# Mutating a nanobody against the thioesterase THEM4

The surface this nanobody covers is a stretch of β-strands, with adjoining loops, on a bacterial protein annotated as acyl-coenzyme A thioesterase THEM4. All structures here are computed, and the effect of each mutation is judged from those predictions rather than measured.

Target sequence: MNTDFLMDEWCFACGHKNEHGLQLNITETAEGVEAIIEPPTWTQGYNKIIHGGIIATILDEMAVWAAYKKGYKSVTAQLNMRIKKALQVDDQYTAKAKVVTVKHKLIQAKSEITNKTHEIMAFADVKLIRTD

Starting nanobody: QVQLVESGGGLVQAGGSLRLSCAASGRTFSLYTMGWFRQAPGKERESVAAISLDGSSTHYADSVKGRFTISRDNSKNTVYLQMNSLKPEDTAVYYCAASDSFGAIRLSDFDYWGQGTQVTVSS

Numbering runs sequentially along each chain and follows no antibody scheme. Each candidate is made from the best design so far, called the reference, and compared with it. The first reference is the starting nanobody, which has no reliably predicted position on the target.

## The binder's CDR3 and CDR2 loops

The first candidate changes Asp111 to Ile in CDR3, and the predicted effect is negative. A branched hydrocarbon replaces a carboxylate, but neither version docks convincingly, so there are no trustworthy contacts to explain the difference.

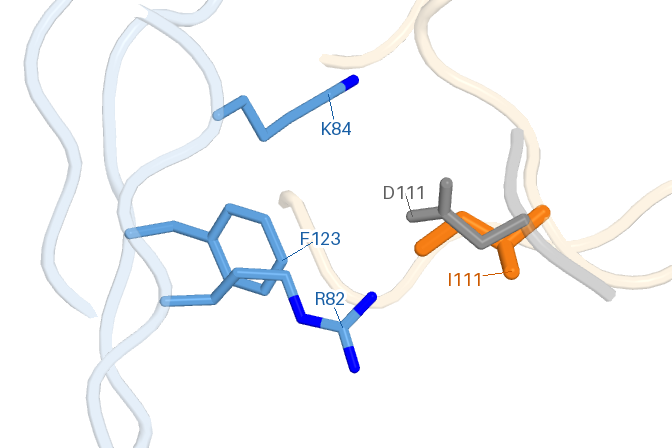
Asp111 to Ile near the target's Arg82, Lys84 and Phe123, with the old side chain in gray, the new one in orange and target residues in blue. The close-ups each come from a single predicted structure, whose polar contacts are dashed; the text goes by what most predictions agree on, which may be fewer bonds.

Pairing Leu53 to Ile in CDR2 with Asp111 to Gly also gives a poorer predicted binder. One mutation moves a branch closer to the backbone, while the other removes a charge and adds flexibility. The placement stays uncertain, and their effects cannot be separated.

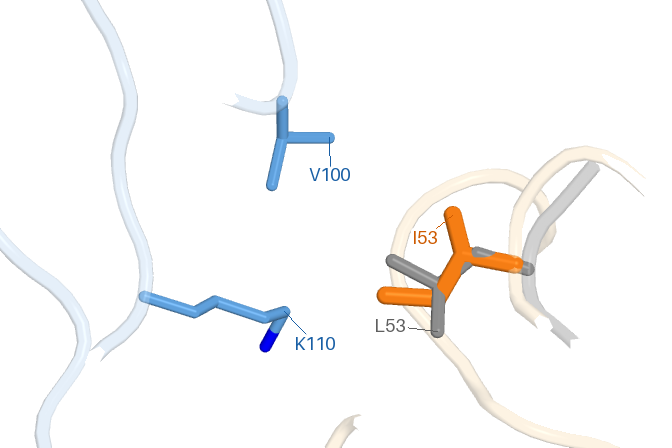
Leu53 to Ile, with the target's Val100 and Lys110.

With Phe102 to Leu, in CDR3, the candidate scores below the reference. The side chain stays hydrophobic but loses its flat aromatic face, and no dependable binding mode emerges.

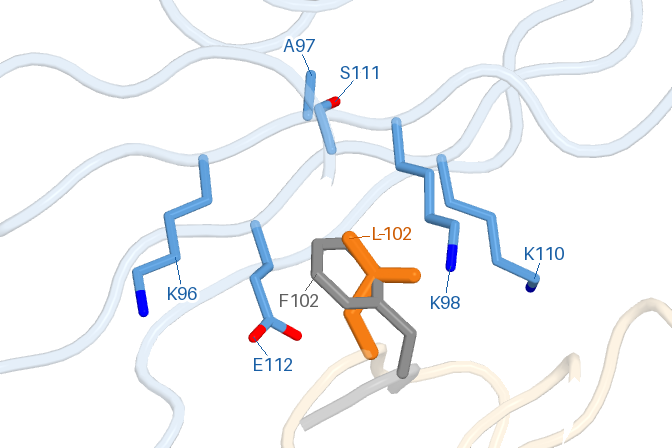
Phe102 to Leu, with the target's Lys96 to Lys98 and Lys110 to Glu112.

Phe102 to Ile makes the modelled interaction weaker too. Isoleucine is the same size as leucine but branches at the β-carbon. The complex remains too uncertain to show whether that shape matters.

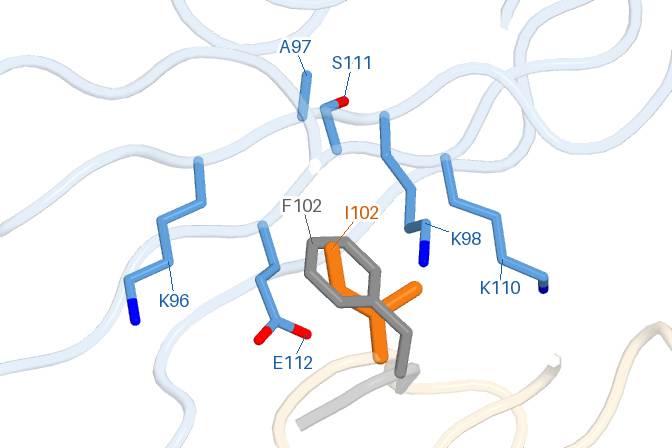
Phe102 to Ile, with the target's Lys96 to Lys98 and Lys110 to Glu112.

For Phe102 to Glu, the predicted effect is again negative, and the docking is still unresolved. Neither an aliphatic nor an acidic replacement has helped, which tentatively suggests that the ring is worth keeping.

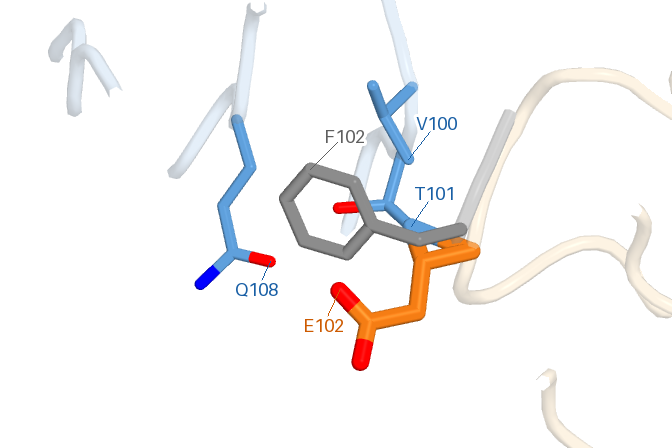
Phe102 to Glu, with the old binder laid onto the new pose near the target's Val100, Thr101 and Gln108.

Further along CDR3, Asp109 to Trp scores below the reference. Swapping a small acid for a large indole offers more hydrophobic surface, but it produces no credible interface. The starting sequence remains the reference.

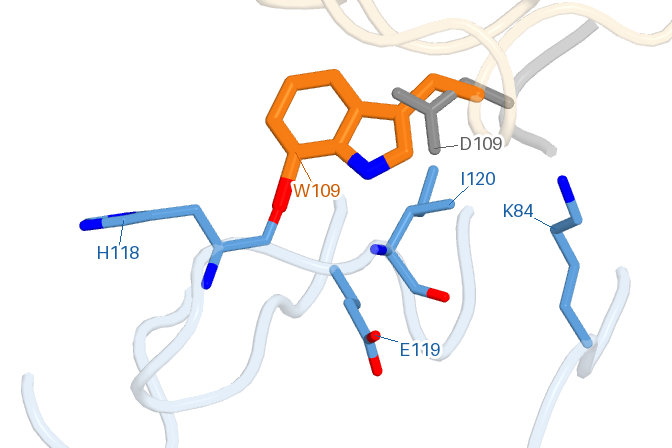
Asp109 to Trp, with the target's Lys84, His118, Glu119 and Ile120.

## The two ends of CDR3

Asp100 to Arg yields a better predicted binder, and the nanobody now takes up a well-defined position. Arg100 forms a salt bridge with the target's Asp125, hydrogen-bonds to both the side chain and backbone of Asn80, and lies against Phe123. It also makes a backbone hydrogen bond to the target's Lys110.

The chemistry offers a plausible explanation. An aspartate in this spot would bring negative charge toward Asp125, whereas arginine brings the opposite charge, a longer reach and several hydrogen-bond donors. This candidate becomes the reference.

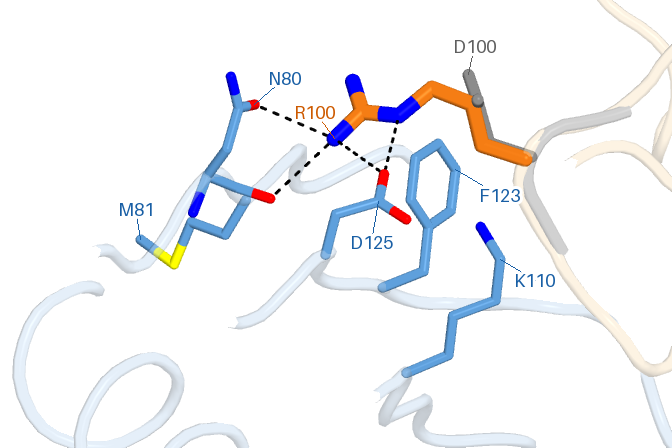
Asp100 to Arg, with the target's Asn80, Met81, Lys110, Phe123 and Asp125.

When Arg100 to Thr follows, the modelled interaction gets much weaker and the defined placement is lost. Threonine can hydrogen-bond, but it is neutral and probably too short to link the target's Asn80 and Asp125. Simply being rid of the original negative charge does not seem to be enough.

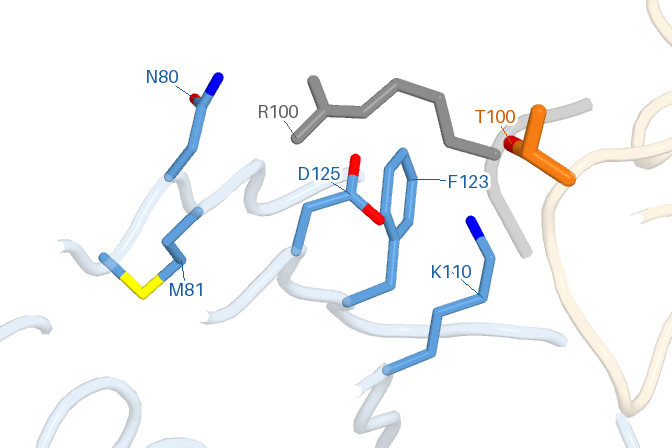
Arg100 to Thr, with the target's Asn80, Met81, Lys110, Phe123 and Asp125.

Changing the binder's Phe110 to Leu has a strongly negative predicted effect. The complex can no longer be placed reliably, although the phenylalanine only grazes the target's Lys84 in the reference. So slight a contact does not explain the loss. One possibility is that the ring supports the shape of CDR3 from within the nanobody.

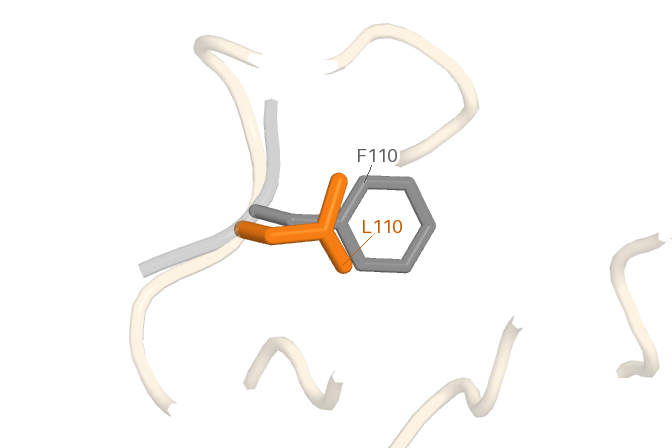
The binder's Phe110 to Leu, with no target residue close enough to be drawn.

## CDR1 and the middle of CDR3

Leu31 to Phe, in CDR1, scores far below the reference. Leu31 rests against the target's Val100 and Lys110 and makes a backbone hydrogen bond to that lysine. With phenylalanine, the docking becomes uncertain. Both residues are hydrophobic, so shape is the likelier problem: a broad, rigid ring may not fit where leucine does.

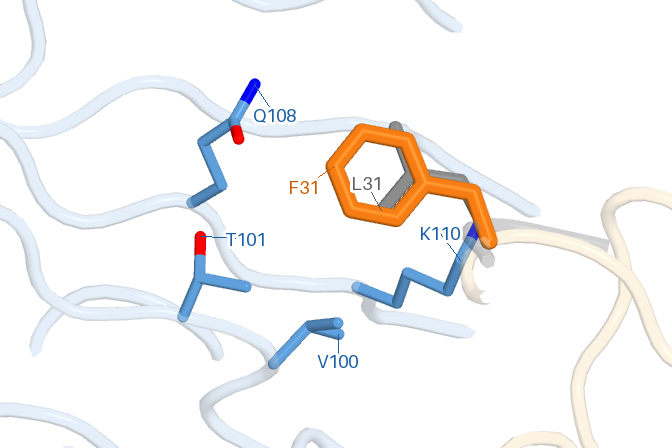
Leu31 to Phe, with the target's Val100, Thr101, Gln108 and Lys110.

The next candidate combines Leu31 to Met with Arg106 to His in CDR3, and the modelled interaction gets stronger. Met31 keeps leucine's contacts with the target's Val100 and Lys110, including the backbone hydrogen bond, so a flexible chain appears to fit where a ring does not.

At position 106, arginine's salt bridge to the target's Glu119 and its hydrogen bond to the backbone of Thr117 disappear. Histidine stays against Glu119 and also touches His118. Elsewhere, the binder's Asp109 gains hydrogen bonds involving backbone atoms with the target's Lys84 and Ile120, while the binder's Ser101 loses its hydrogen bond to Glu112.

Neither mutation is tested alone, so the gain belongs to the pair, and both are carried forward. Evidently a design can give up a salt bridge and still improve in the prediction.

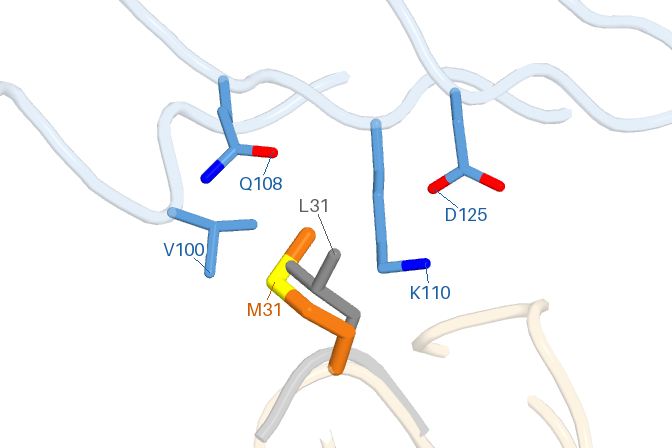
Leu31 to Met, with the target's Val100, Gln108, Lys110 and Asp125.

## CDR3 along the target's strands

Ser101 to Leu makes a much poorer predicted binder. The serine sits against the target's Ile120, which might seem to invite a larger hydrophobic partner, yet with leucine the nanobody has no settled position. The space is probably tight, and extra bulk could disturb the binder's neighbouring Arg100 and Phe102.

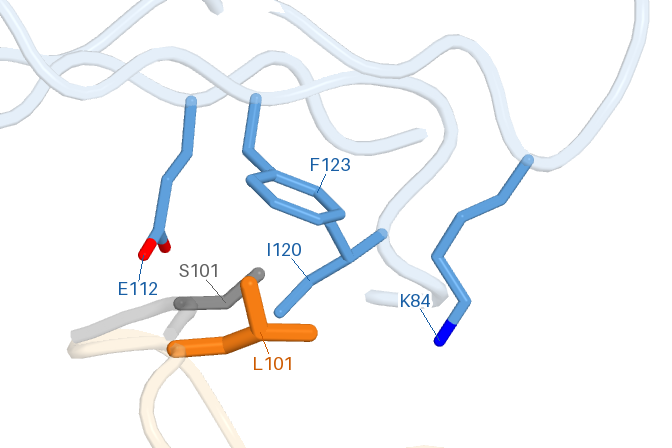
Ser101 to Leu, with the target's Lys84, Glu112, Ile120 and Phe123.

The predicted effect of Arg100 to Ile is strongly negative, and the docking again becomes unreliable. Isoleucine could in principle touch the target's Phe123, but its side chain offers nothing to Asn80 or Asp125. Together with aspartate and threonine, it points to a need for arginine's combination of reach, charge and hydrogen bonding.

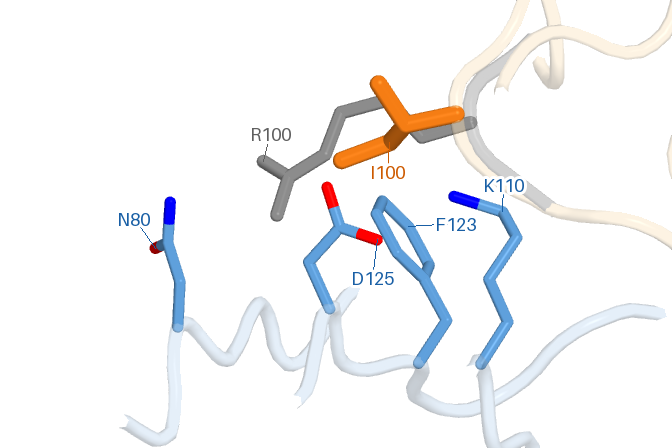
Arg100 to Ile, with the target's Asn80, Lys110, Phe123 and Asp125.

Phe102 to Met together with Asp111 to Tyr scores below the reference, though the complex stays well defined. Phe102 spreads across two strands of the target, covering Lys96, Ala97 and Lys98 on one and Lys110, Ser111 and Glu112 on the other. Methionine keeps most of this, including a backbone hydrogen bond to Glu112, but loses Lys96 and Ala97.

The binder's Asp111 forms salt bridges with the target's Arg82 and Lys84, which tyrosine trades for packing against Arg82 and Phe123. Nearby, the binder's Ser101 regains its hydrogen bond to Glu112 and touches Phe123. Its Asp109 exchanges the hydrogen bonds to Lys84 and Ile120 for a salt bridge with Lys84. Reduced coverage and lost charge pairing at the mutated positions could each contribute to the drop, and neither mutation is kept.

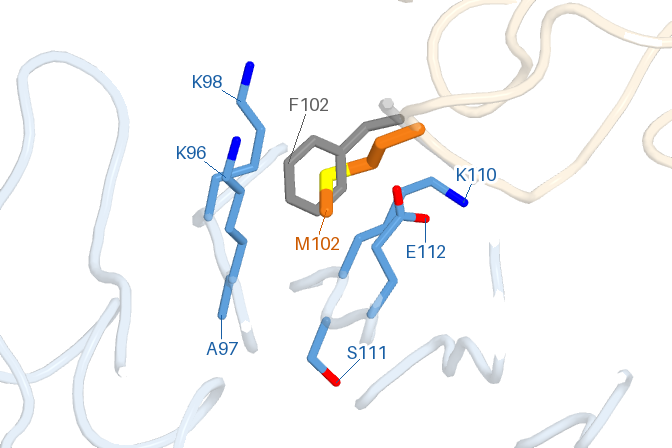
Phe102 to Met, with the target's Lys96 to Lys98 and Lys110 to Glu112.

Phe102 to Ile returns, this time on the current reference, and the modelled interaction gets far weaker. No dependable placement survives. The ring's contacts suggest why: lysine and glutamate have hydrocarbon stems that can form a shallow bed for a flat aromatic group. A short, branched side chain probably cannot span that bed.

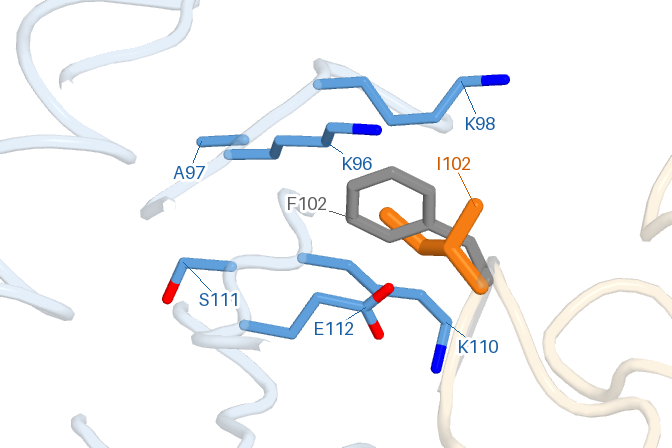
Phe102 to Ile, with the target's Lys96 to Lys98 and Lys110 to Glu112.

With Ser101 to Ala, the candidate scores above the reference. Alanine keeps the contact with the target's Ile120 and adds one with Phe123, while the binder's Ser108 gains a hydrogen bond to the target's Lys85. The serine has no hydrogen bond to the target in the reference, so removing its hydroxyl probably costs little and leaves a methyl group suited to a snug nonpolar spot. Ala101 joins the reference.

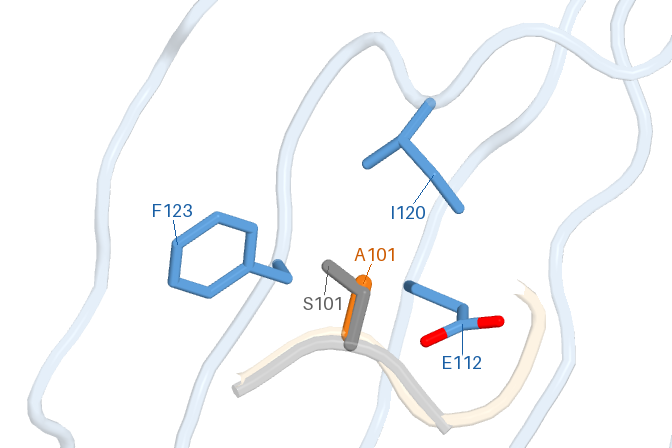
Ser101 to Ala, with the target's Glu112, Ile120 and Phe123.

Ala101 to Ile gives a much poorer predicted binder. Isoleucine still touches the target's Ile120 and Phe123, but contacts change elsewhere. The binder's His106 comes away from His118 and Glu119, and its Ser108 loses the bond to Lys85. A new contact from Met31 to the target's Gln108 and a salt bridge from Asp109 to Lys84 do not make up for the change. As with leucine, excess bulk is the likely cause, here apparently pushing part of CDR3 off the target's loops.

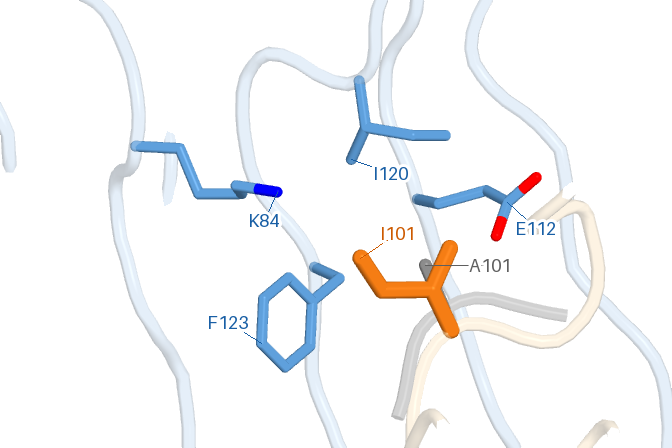
Ala101 to Ile, with the target's Lys84, Glu112, Ile120 and Phe123.

## The interface as a whole

The best design carries Leu31 to Met, Asp100 to Arg, Ser101 to Ala and Arg106 to His. It is a far better predicted binder than the starting nanobody, and its interface is modelled with confidence.

Final nanobody: QVQLVESGGGLVQAGGSLRLSCAASGRTFSMYTMGWFRQAPGKERESVAAISLDGSSTHYADSVKGRFTISRDNSKNTVYLQMNSLKPEDTAVYYCAASRAFGAIHLSDFDYWGQGTQVTVSS

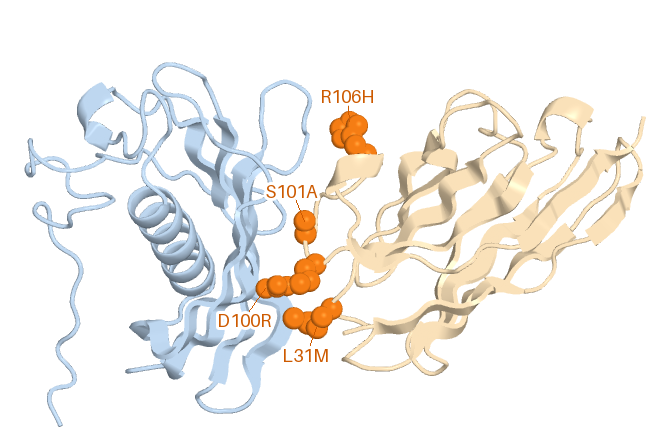
The final complex, with the target in pale blue, the binder in pale orange and the side chains that differ from the start as orange spheres.

The predictions favor an interface built around three consecutive CDR3 residues. Position 100 wants arginine, reaching the target's Asn80 and Asp125 across Phe123. Position 101 wants a very small side chain against Ile120 and Phe123, with alanine the best of those tried. Position 102 wants phenylalanine, lying across the strands that carry the target's Lys98 and Glu112. Backbone hydrogen bonds from the binder's Phe102 and Gly103 to Glu112 help seat this segment.

Around that core, the models favor methionine at 31, with Leu53 beside it, covering the target's Val100 and Lys110. Histidine at 106 meets His118 and Glu119, though its benefit is seen only together with Met31. The binder's Ser108 and Asp109 supply hydrogen bonds to the target's loops, and its Asp111 pairs with Arg82 and Lys84. The binder's Phe110 is worth keeping despite its minimal contact.

The changes to avoid, by these predictions, are short or uncharged residues at 100, bulky ones at 101, loss of the ring at 102 or 110, and phenylalanine at 31. Removing the acid at 109 or 111 never helps either, although that evidence comes from uncertain complexes or paired mutations.